Design review of a minibinder against 3-oxoacyl-ACP reductase

The target is 3-oxoacyl-ACP reductase from Rhodobacterales.

Target sequence, which may cover only one domain: MQRVLVTAGASGIGYALAEAFYAEGYKVWIIDVSENDLKKCPKNWEQTKLDVSDENAMGDLFSTINNKWGGLDVLCANAGTAGATELIEDQDL

Starting binder sequence: SEVSSAIYIKGYILYIGFDNGIPKVFISPKNAKDAEPESEEISEEELAEYTEFKGVRLSKKERTLTFTFQNEKGEEKSITIQFPQ

This is the structural model for those sequences.
Amino acid sequence: MQRVLVTAGASGIGYALAEAFYAEGYKVWIIDVSENDLKKCPKNWEQTKLDVSDENAMGDLFSTINNKWGGLDVLCANAGTAGATELIEDQDL
Amino acid sequence: SEVSSAIYIKGYILYIGFDNGIPKVFISPKNAKDAEPESEEISEEELAEYTEFKGVRLSKKERTLTFTFQNEKGEEKSITIQFPQ
Repeated sequence: MQRVLVTAGASGIGYALAEAFYAEGYKVWIIDVSENDLKKCPKNWEQTKLDVSDENAMGDLFSTINNKWGGLDVLCANAGTAGATELIEDQDL
Repeated sequence: SEVSSAIYIKGYILYIGFDNGIPKVFISPKNAKDAEPESEEISEEELAEYTEFKGVRLSKKERTLTFTFQNEKGEEKSITIQFPQ
């Protein structure tokens, strides 16, 4: 089963990307800062309230994904921030 | 141009953004070196008035991502990117 992480995935283009991958049979993990927007997303998506500019939280997230899913096949980095860029580029994708 | 999304898929990075409201789509191999081509713009100039993102569709069978944009009249235009296996 293919695995996708979508940043800012609870609204806008991020939500559209998450939905498109889910429709094709991917496991979907979204992160977003907005708890209200996350509550509106499908419950069978993994959800983490998280600000991508928080480098420690992003590192913890990638460790959690590795533990639960064994890794990722796709990463959608929306509205990217300089704080998370190196961690994202270091993923084996 | 401002990048709205970077999609890491199948050893490539697909960039989607807007430059003065015009959608731009680029594709680059991840970790490109001397042996790989540089980033390549694949958007069309005809997208200039199609400034509103409408949707995206993935076809796993065809290995495509299709992005749809809309103008102020509600007319739509799409870009389809195919990536290797």

Nothing here rests on a binding experiment: the structures and the outcomes are all computed predictions.

The first variant makes the change I9→K in the starting binder, which is the initial baseline, and it is a poorer predicted binder. In the baseline, I9 sits on the binder's first strand and rests against the target's F21 and V74. The lysine finds no lasting partner, and the binder docks differently. A charged side chain probably fits this hydrophobic patch badly. The change is dropped.

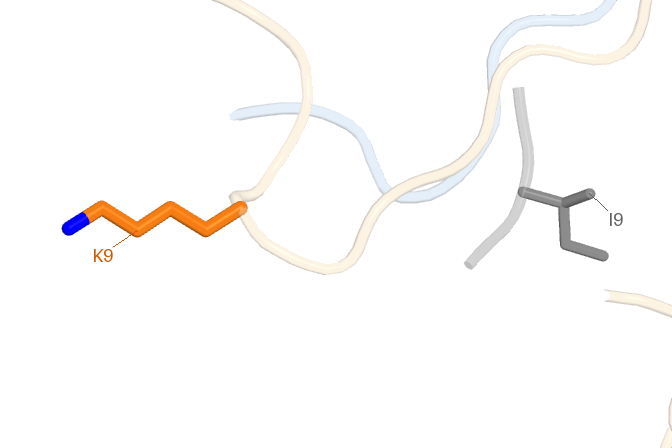
I9→K, with the old binder overlaid on the new pose, the old side chain in gray and the new in orange; target residues, blue in other close-ups, are too distant to appear. Here and below, any dashes link polar atoms that lie close in one sampled model; the text follows the consensus of the predictions, so the two can differ.

With Y8→E, the binder comes out far behind in the prediction. Y8, also on the first strand, forms a backbone hydrogen bond with the target's L75 and lays its ring against target residues L75, I88 and L93. The glutamate keeps none of this packing, and in the altered pose its backbone bonds to the target's L72 instead. The likely reason is that a carboxylate cannot replace a large, mostly nonpolar group among aliphatic side chains. Y8 stays.

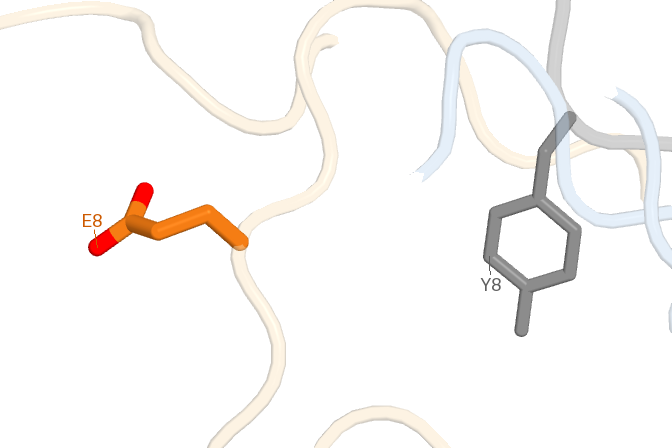
Y8→E, with the old binder superimposed on the new pose and no target residue near enough to draw.

S5→T leaves the prediction about where it was. Serine at this first-strand position hydrogen bonds to the target's N78, and threonine, which also carries a hydroxyl, keeps the bond while adding some packing against that residue. Elsewhere, binder I9 loses touch with target F21, and binder K60 loses its hydrogen bond to the backbone of target E24. These shifts may offset one another or simply matter little. The baseline keeps serine.

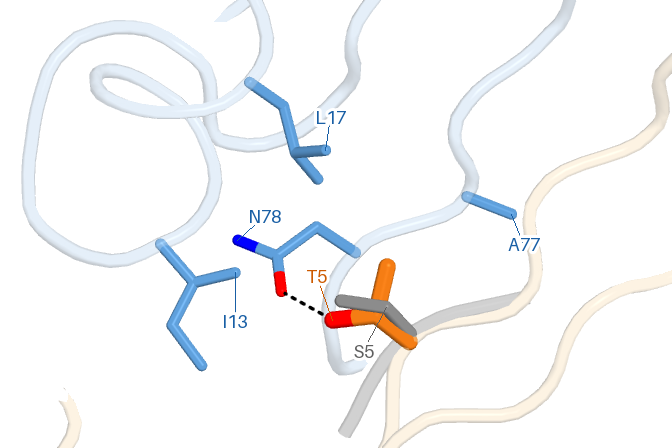
S5→T, shown with target residues I13, L17, A77 and N78.

The variant I7→F is expected to be a much weaker binder. I7 reaches from the first strand to the target's L17, on a helix, and C76, on a strand, and phenylalanine meets the same residues. The differences lie around it. Binder Y8 loses target I88, binder I9 loses target F21, and the backbone of binder K60 gives up its hydrogen bond to target E24. New contacts form from the binder's I13 to target E89 and from the binder's F67 to target L17. This suggests that the ring is too bulky for the site and unsettles its neighbours, and the change is not kept.

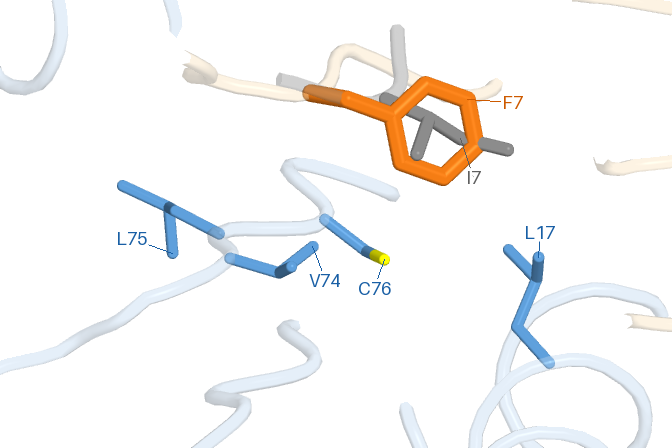
I7→F among target residues L17, V74, L75 and C76.

For F53→Q, the predicted effect is negative. F53, on the binder's fifth strand, covers I13 and A16 of a target helix. Glutamine still reaches I13 but no longer A16, although binder V56 gains a contact with target A20. A polar amide is presumably a poorer cover for this nonpolar helix face than an aromatic ring. The baseline retains F53.

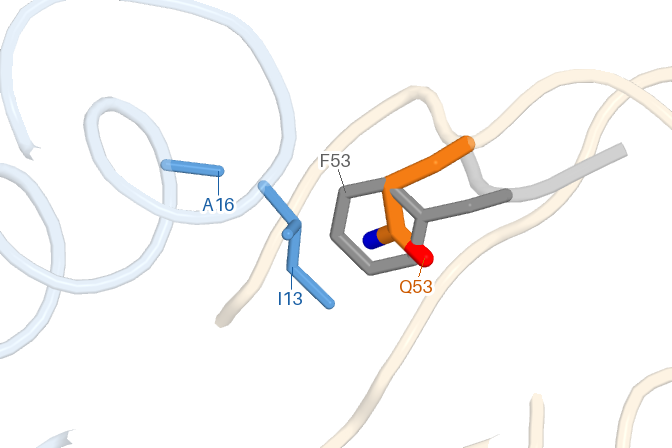
F53→Q beside the target's I13 and A16.

F83→Y gives a better predicted binder. Position 83 is on the binder's seventh strand, and neither ring makes a persistent contact with the target. The only difference seen at the interface is that binder K60 loses its hydrogen bond to the backbone of target E24, so the contacts do not explain the gain. Y83 is carried forward in the new baseline.

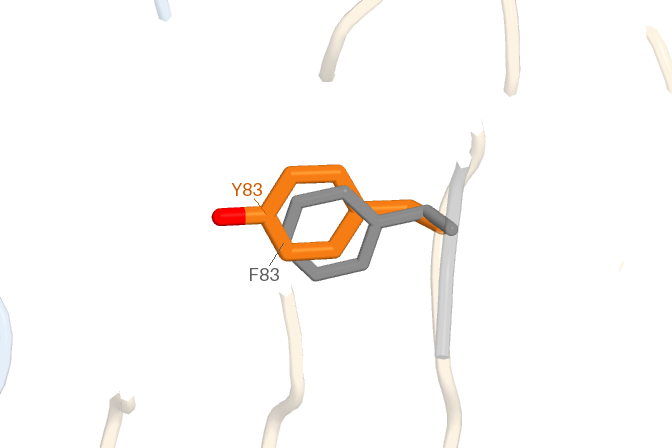
F83→Y, with no target residue within drawing distance.

Against that baseline, V3→I is about equally likely to bind, by the model. Valine, early in the first strand, only grazes the target's A79, and isoleucine holds no consistent contact at all. The hydrogen bond from binder K60 to the backbone of target E24 returns. The extra carbon seems to find nothing useful to lean on, and valine remains.

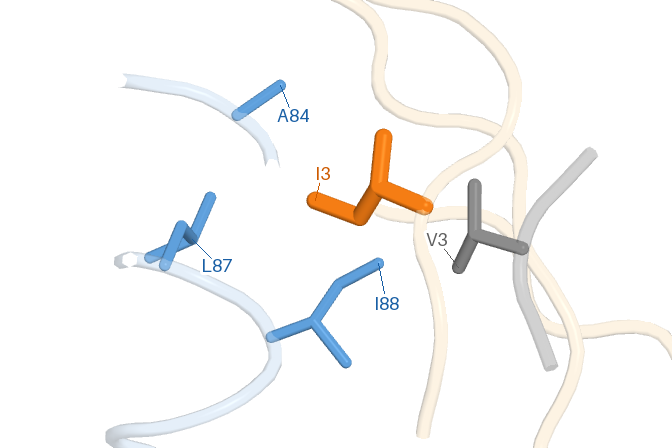
V3→I, with the target's A84, L87 and I88.

I9→E comes out behind in the prediction. In this baseline, binder I9 lies against the target's V74. Glutamate loses that contact and the binder takes another pose, as it did with lysine. Since both charges do harm, the cause is more likely the loss of a hydrophobic side chain than the sign of the charge. The baseline is unchanged.

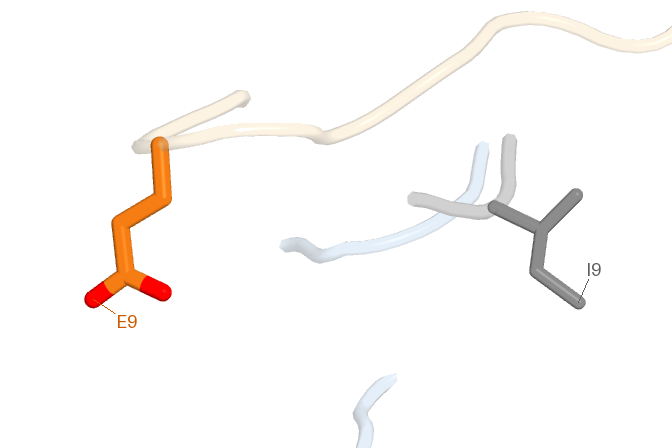
I9→E, with the old binder placed over the new pose and no target residue close enough to show.

The change S5→D makes the design far less likely to bind, by the model. Aspartate still touches the target's N78, but it does not form the hydrogen bond that serine and threonine both make. Their hydroxyls can donate a hydrogen bond, whereas a carboxylate can only accept one and is costly to shield from water. Either difference could account for the loss, and S5 is retained.

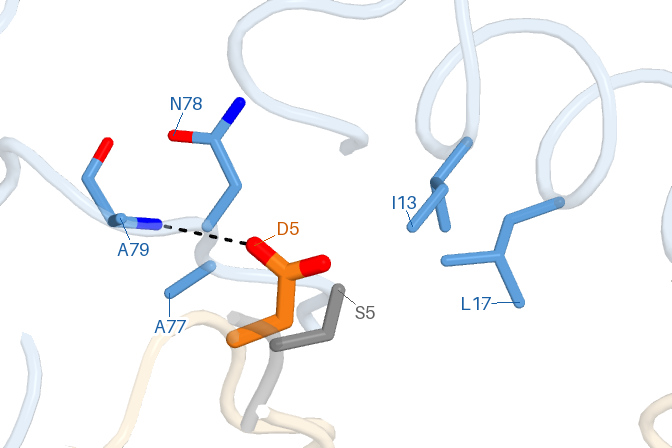
S5→D, surrounded by target residues I13, L17, A77, N78 and A79.

Y8→L comes out level with the baseline in the prediction. Leucine preserves the backbone hydrogen bond to target L75 and the contacts with target I88 and L93, while trading side-chain contact with L75 for contact with Q91. The binder's A6 and I13 also come up against target I88. Set beside the glutamate result, this implies that position 8 needs hydrophobic bulk but can do without an aromatic ring. With no gain from the swap, tyrosine stays.

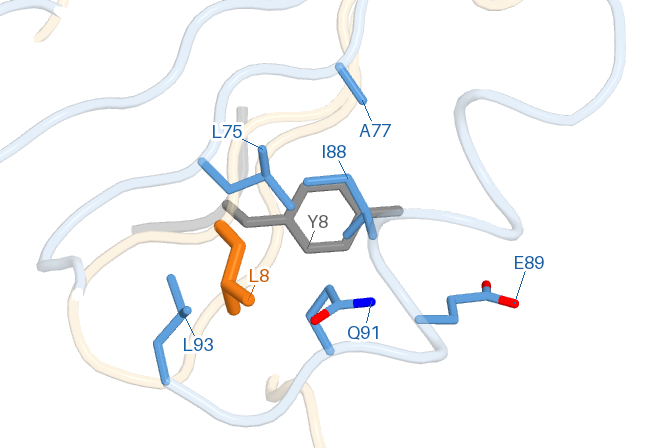
Y8→L, with target residues L75, A77, I88, E89, Q91 and L93.

With S4→L, the design is expected to be a stronger binder. Serine at this first-strand position engages the target only through a backbone hydrogen bond with A79. Leucine keeps that bond and extends to the target's I13, which binder F53 also touches. The gain probably comes from burying more of that hydrophobic side chain while leaving the strand pairing intact. L4 joins Y83 in the baseline.

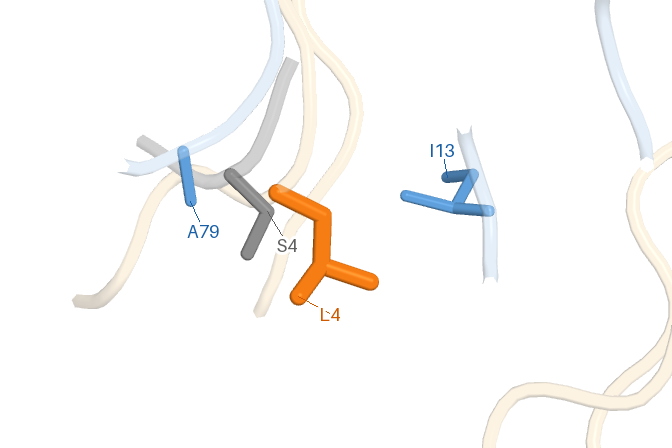
S4→L next to the target's I13 and A79.

The predicted effect of L58→F is neutral. L58, on the binder's fifth strand, nestles among the target's A20, F21, E24 and Y26. Phenylalanine has the same partners, and binder L65 picks up a contact with target F21. The site appears roomy enough for a ring without rewarding it, so leucine is kept.

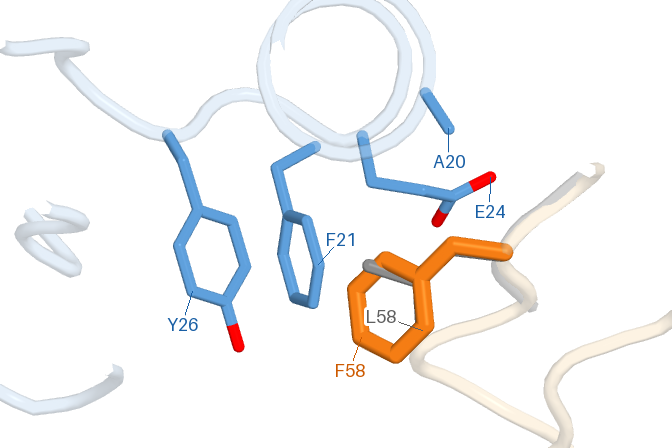
L58→F amid target residues A20, F21, E24 and Y26.

L47→D is neither a better nor a poorer predicted binder. Position 47 lies in a binder loop, and neither residue engages the target in a sustained way. That may be why a charge is tolerated here when it was costly at positions 5, 8 and 9. The change is not adopted.

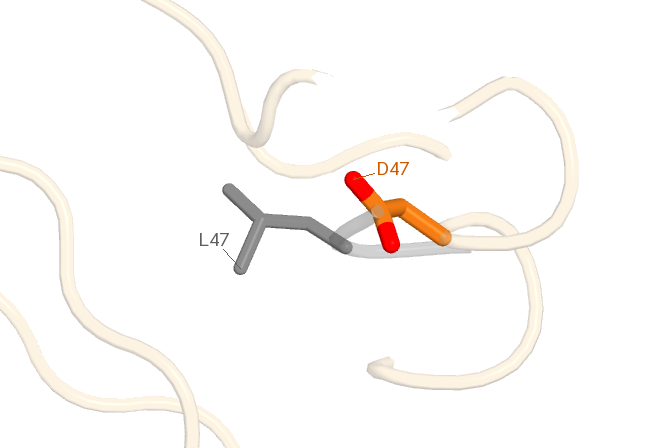
L47→D, with the target too far away for any of its residues to appear.

A6→E also makes no clear difference to the prediction. Alanine and glutamate both pair with the target's A77 through the backbone, and the variant adds a backbone hydrogen bond between binder G11 and target L93. Although position 6 is in the middle of the paired first strand, its contribution seems to come from the main chain, which would explain why it accepts a charge. Alanine remains in the baseline.

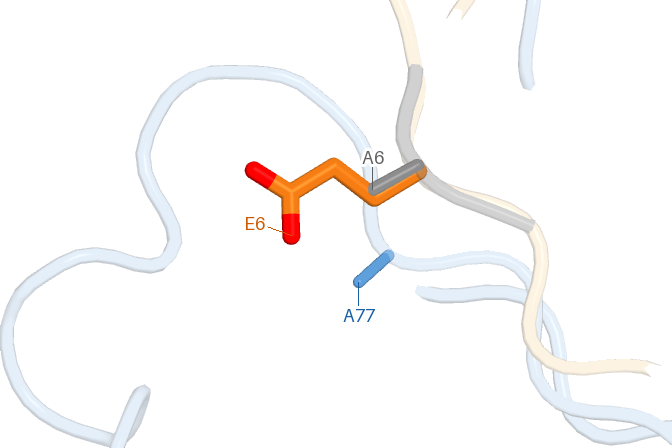
A6→E opposite the target's A77.

The variant F53→W is expected to bind about as well as the baseline. Tryptophan covers the target's I13 and A16, as phenylalanine does, and extends to G12. Together with the glutamine result, this suggests that a broad nonpolar face over I13 and A16 is what counts, and that further reach adds little. F53 stays.

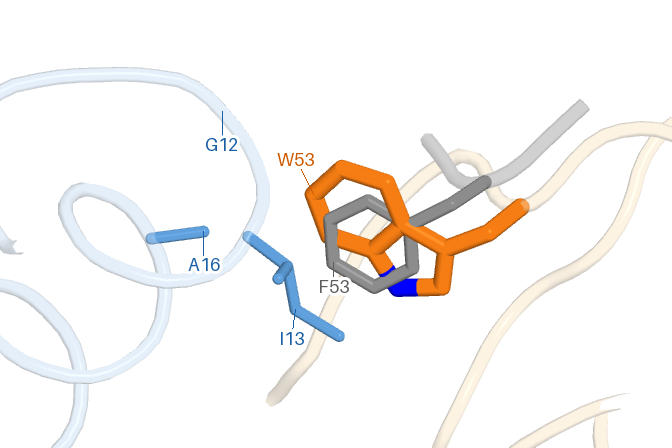
F53→W with target residues G12, I13 and A16.

S59→A comes out neither ahead nor behind in the prediction. Both serine and alanine at this fifth-strand position merely brush the target's E24, so the hydroxyl appears to do little for the interface. The baseline keeps serine.

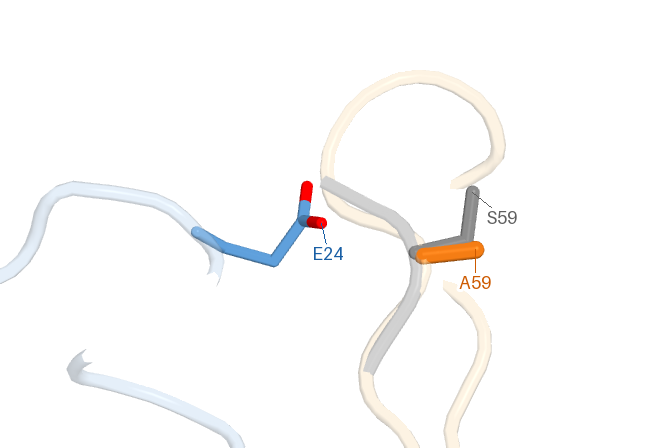
S59→A near the target's E24.

I7→Y yields a far poorer predicted binder. Tyrosine keeps isoleucine's contacts with the target's L17 and C76 and adds target I13 and A77, but its neighbours on the strand lose ground. Binder S5 no longer hydrogen bonds to target N78, binder Y8 parts from target L93, and binder I9 parts from target V74. As with phenylalanine, the ring probably takes more room than the site offers and keeps the rest of the strand from seating. The change is dropped.

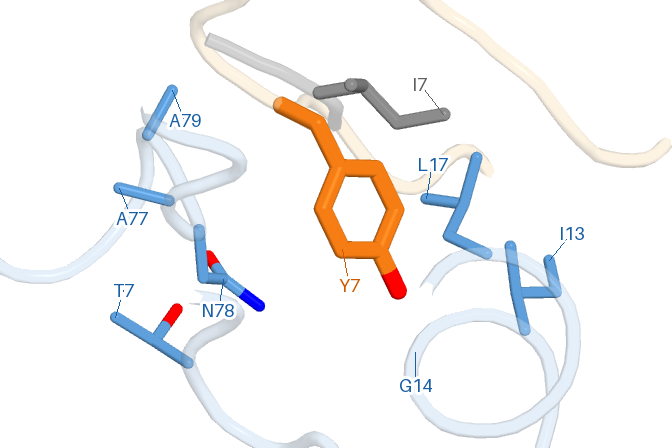
I7→Y, with the old binder overlaid on the new pose and target residues T7, I13, G14, L17, A77, N78 and A79.

The best design overall is the starting binder with S4→L + F83→Y. It is a better predicted binder than the start, and its interface is modelled with confidence.

Its sequence: SEVLSAIYIKGYILYIGFDNGIPKVFISPKNAKDAEPESEEISEEELAEYTEFKGVRLSKKERTLTFTFQNEKGEEKSITIQYPQ

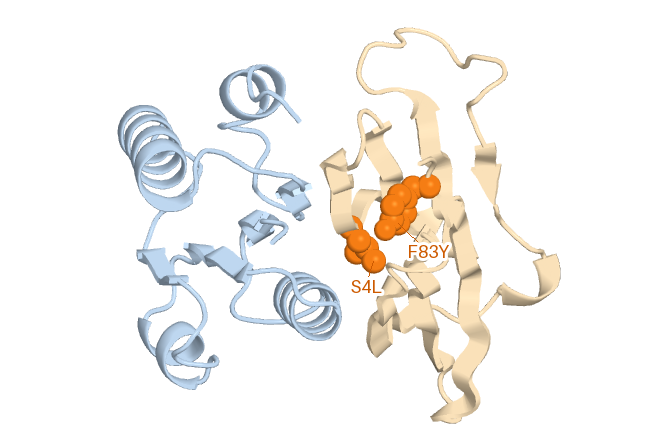
The whole final complex, with the target in pale blue, the binder in pale orange and the side chains changed by S4→L + F83→Y as orange spheres.

For this target, the predictions favor a binder strand that pairs with the target's backbone, with binder positions 4, 6 and 8 bonded to A79, A77 and L75. Along that strand they favor leucine over serine at position 4, reaching target I13, and a small hydroxyl side chain at 5 for target N78. Position 7 does best with isoleucine against target L17 and C76. Position 8 takes tyrosine or leucine against target I88 and L93, and position 9 wants a hydrophobic residue such as isoleucine by target V74 and F21.

The favored designs also cover the neighbouring target helix with nonpolar side chains from the fifth strand: phenylalanine or tryptophan at 53 over target I13 and A16, and leucine or phenylalanine at 58 among target A20, F21, E24 and Y26. Binder V56 against target A16 and L17, K60 at target E24, and K30 bonded to the backbone of target E89 and Q91 complete the modelled interface, though none of them was varied. Tyrosine is favored at 83 for reasons the contacts do not reveal, and the changes tried at 3, 6, 47 and 59 make little difference. The predictions argue against aromatic rings at 7, aspartate at 5, glutamate at 8, either charge at 9 and glutamine at 53.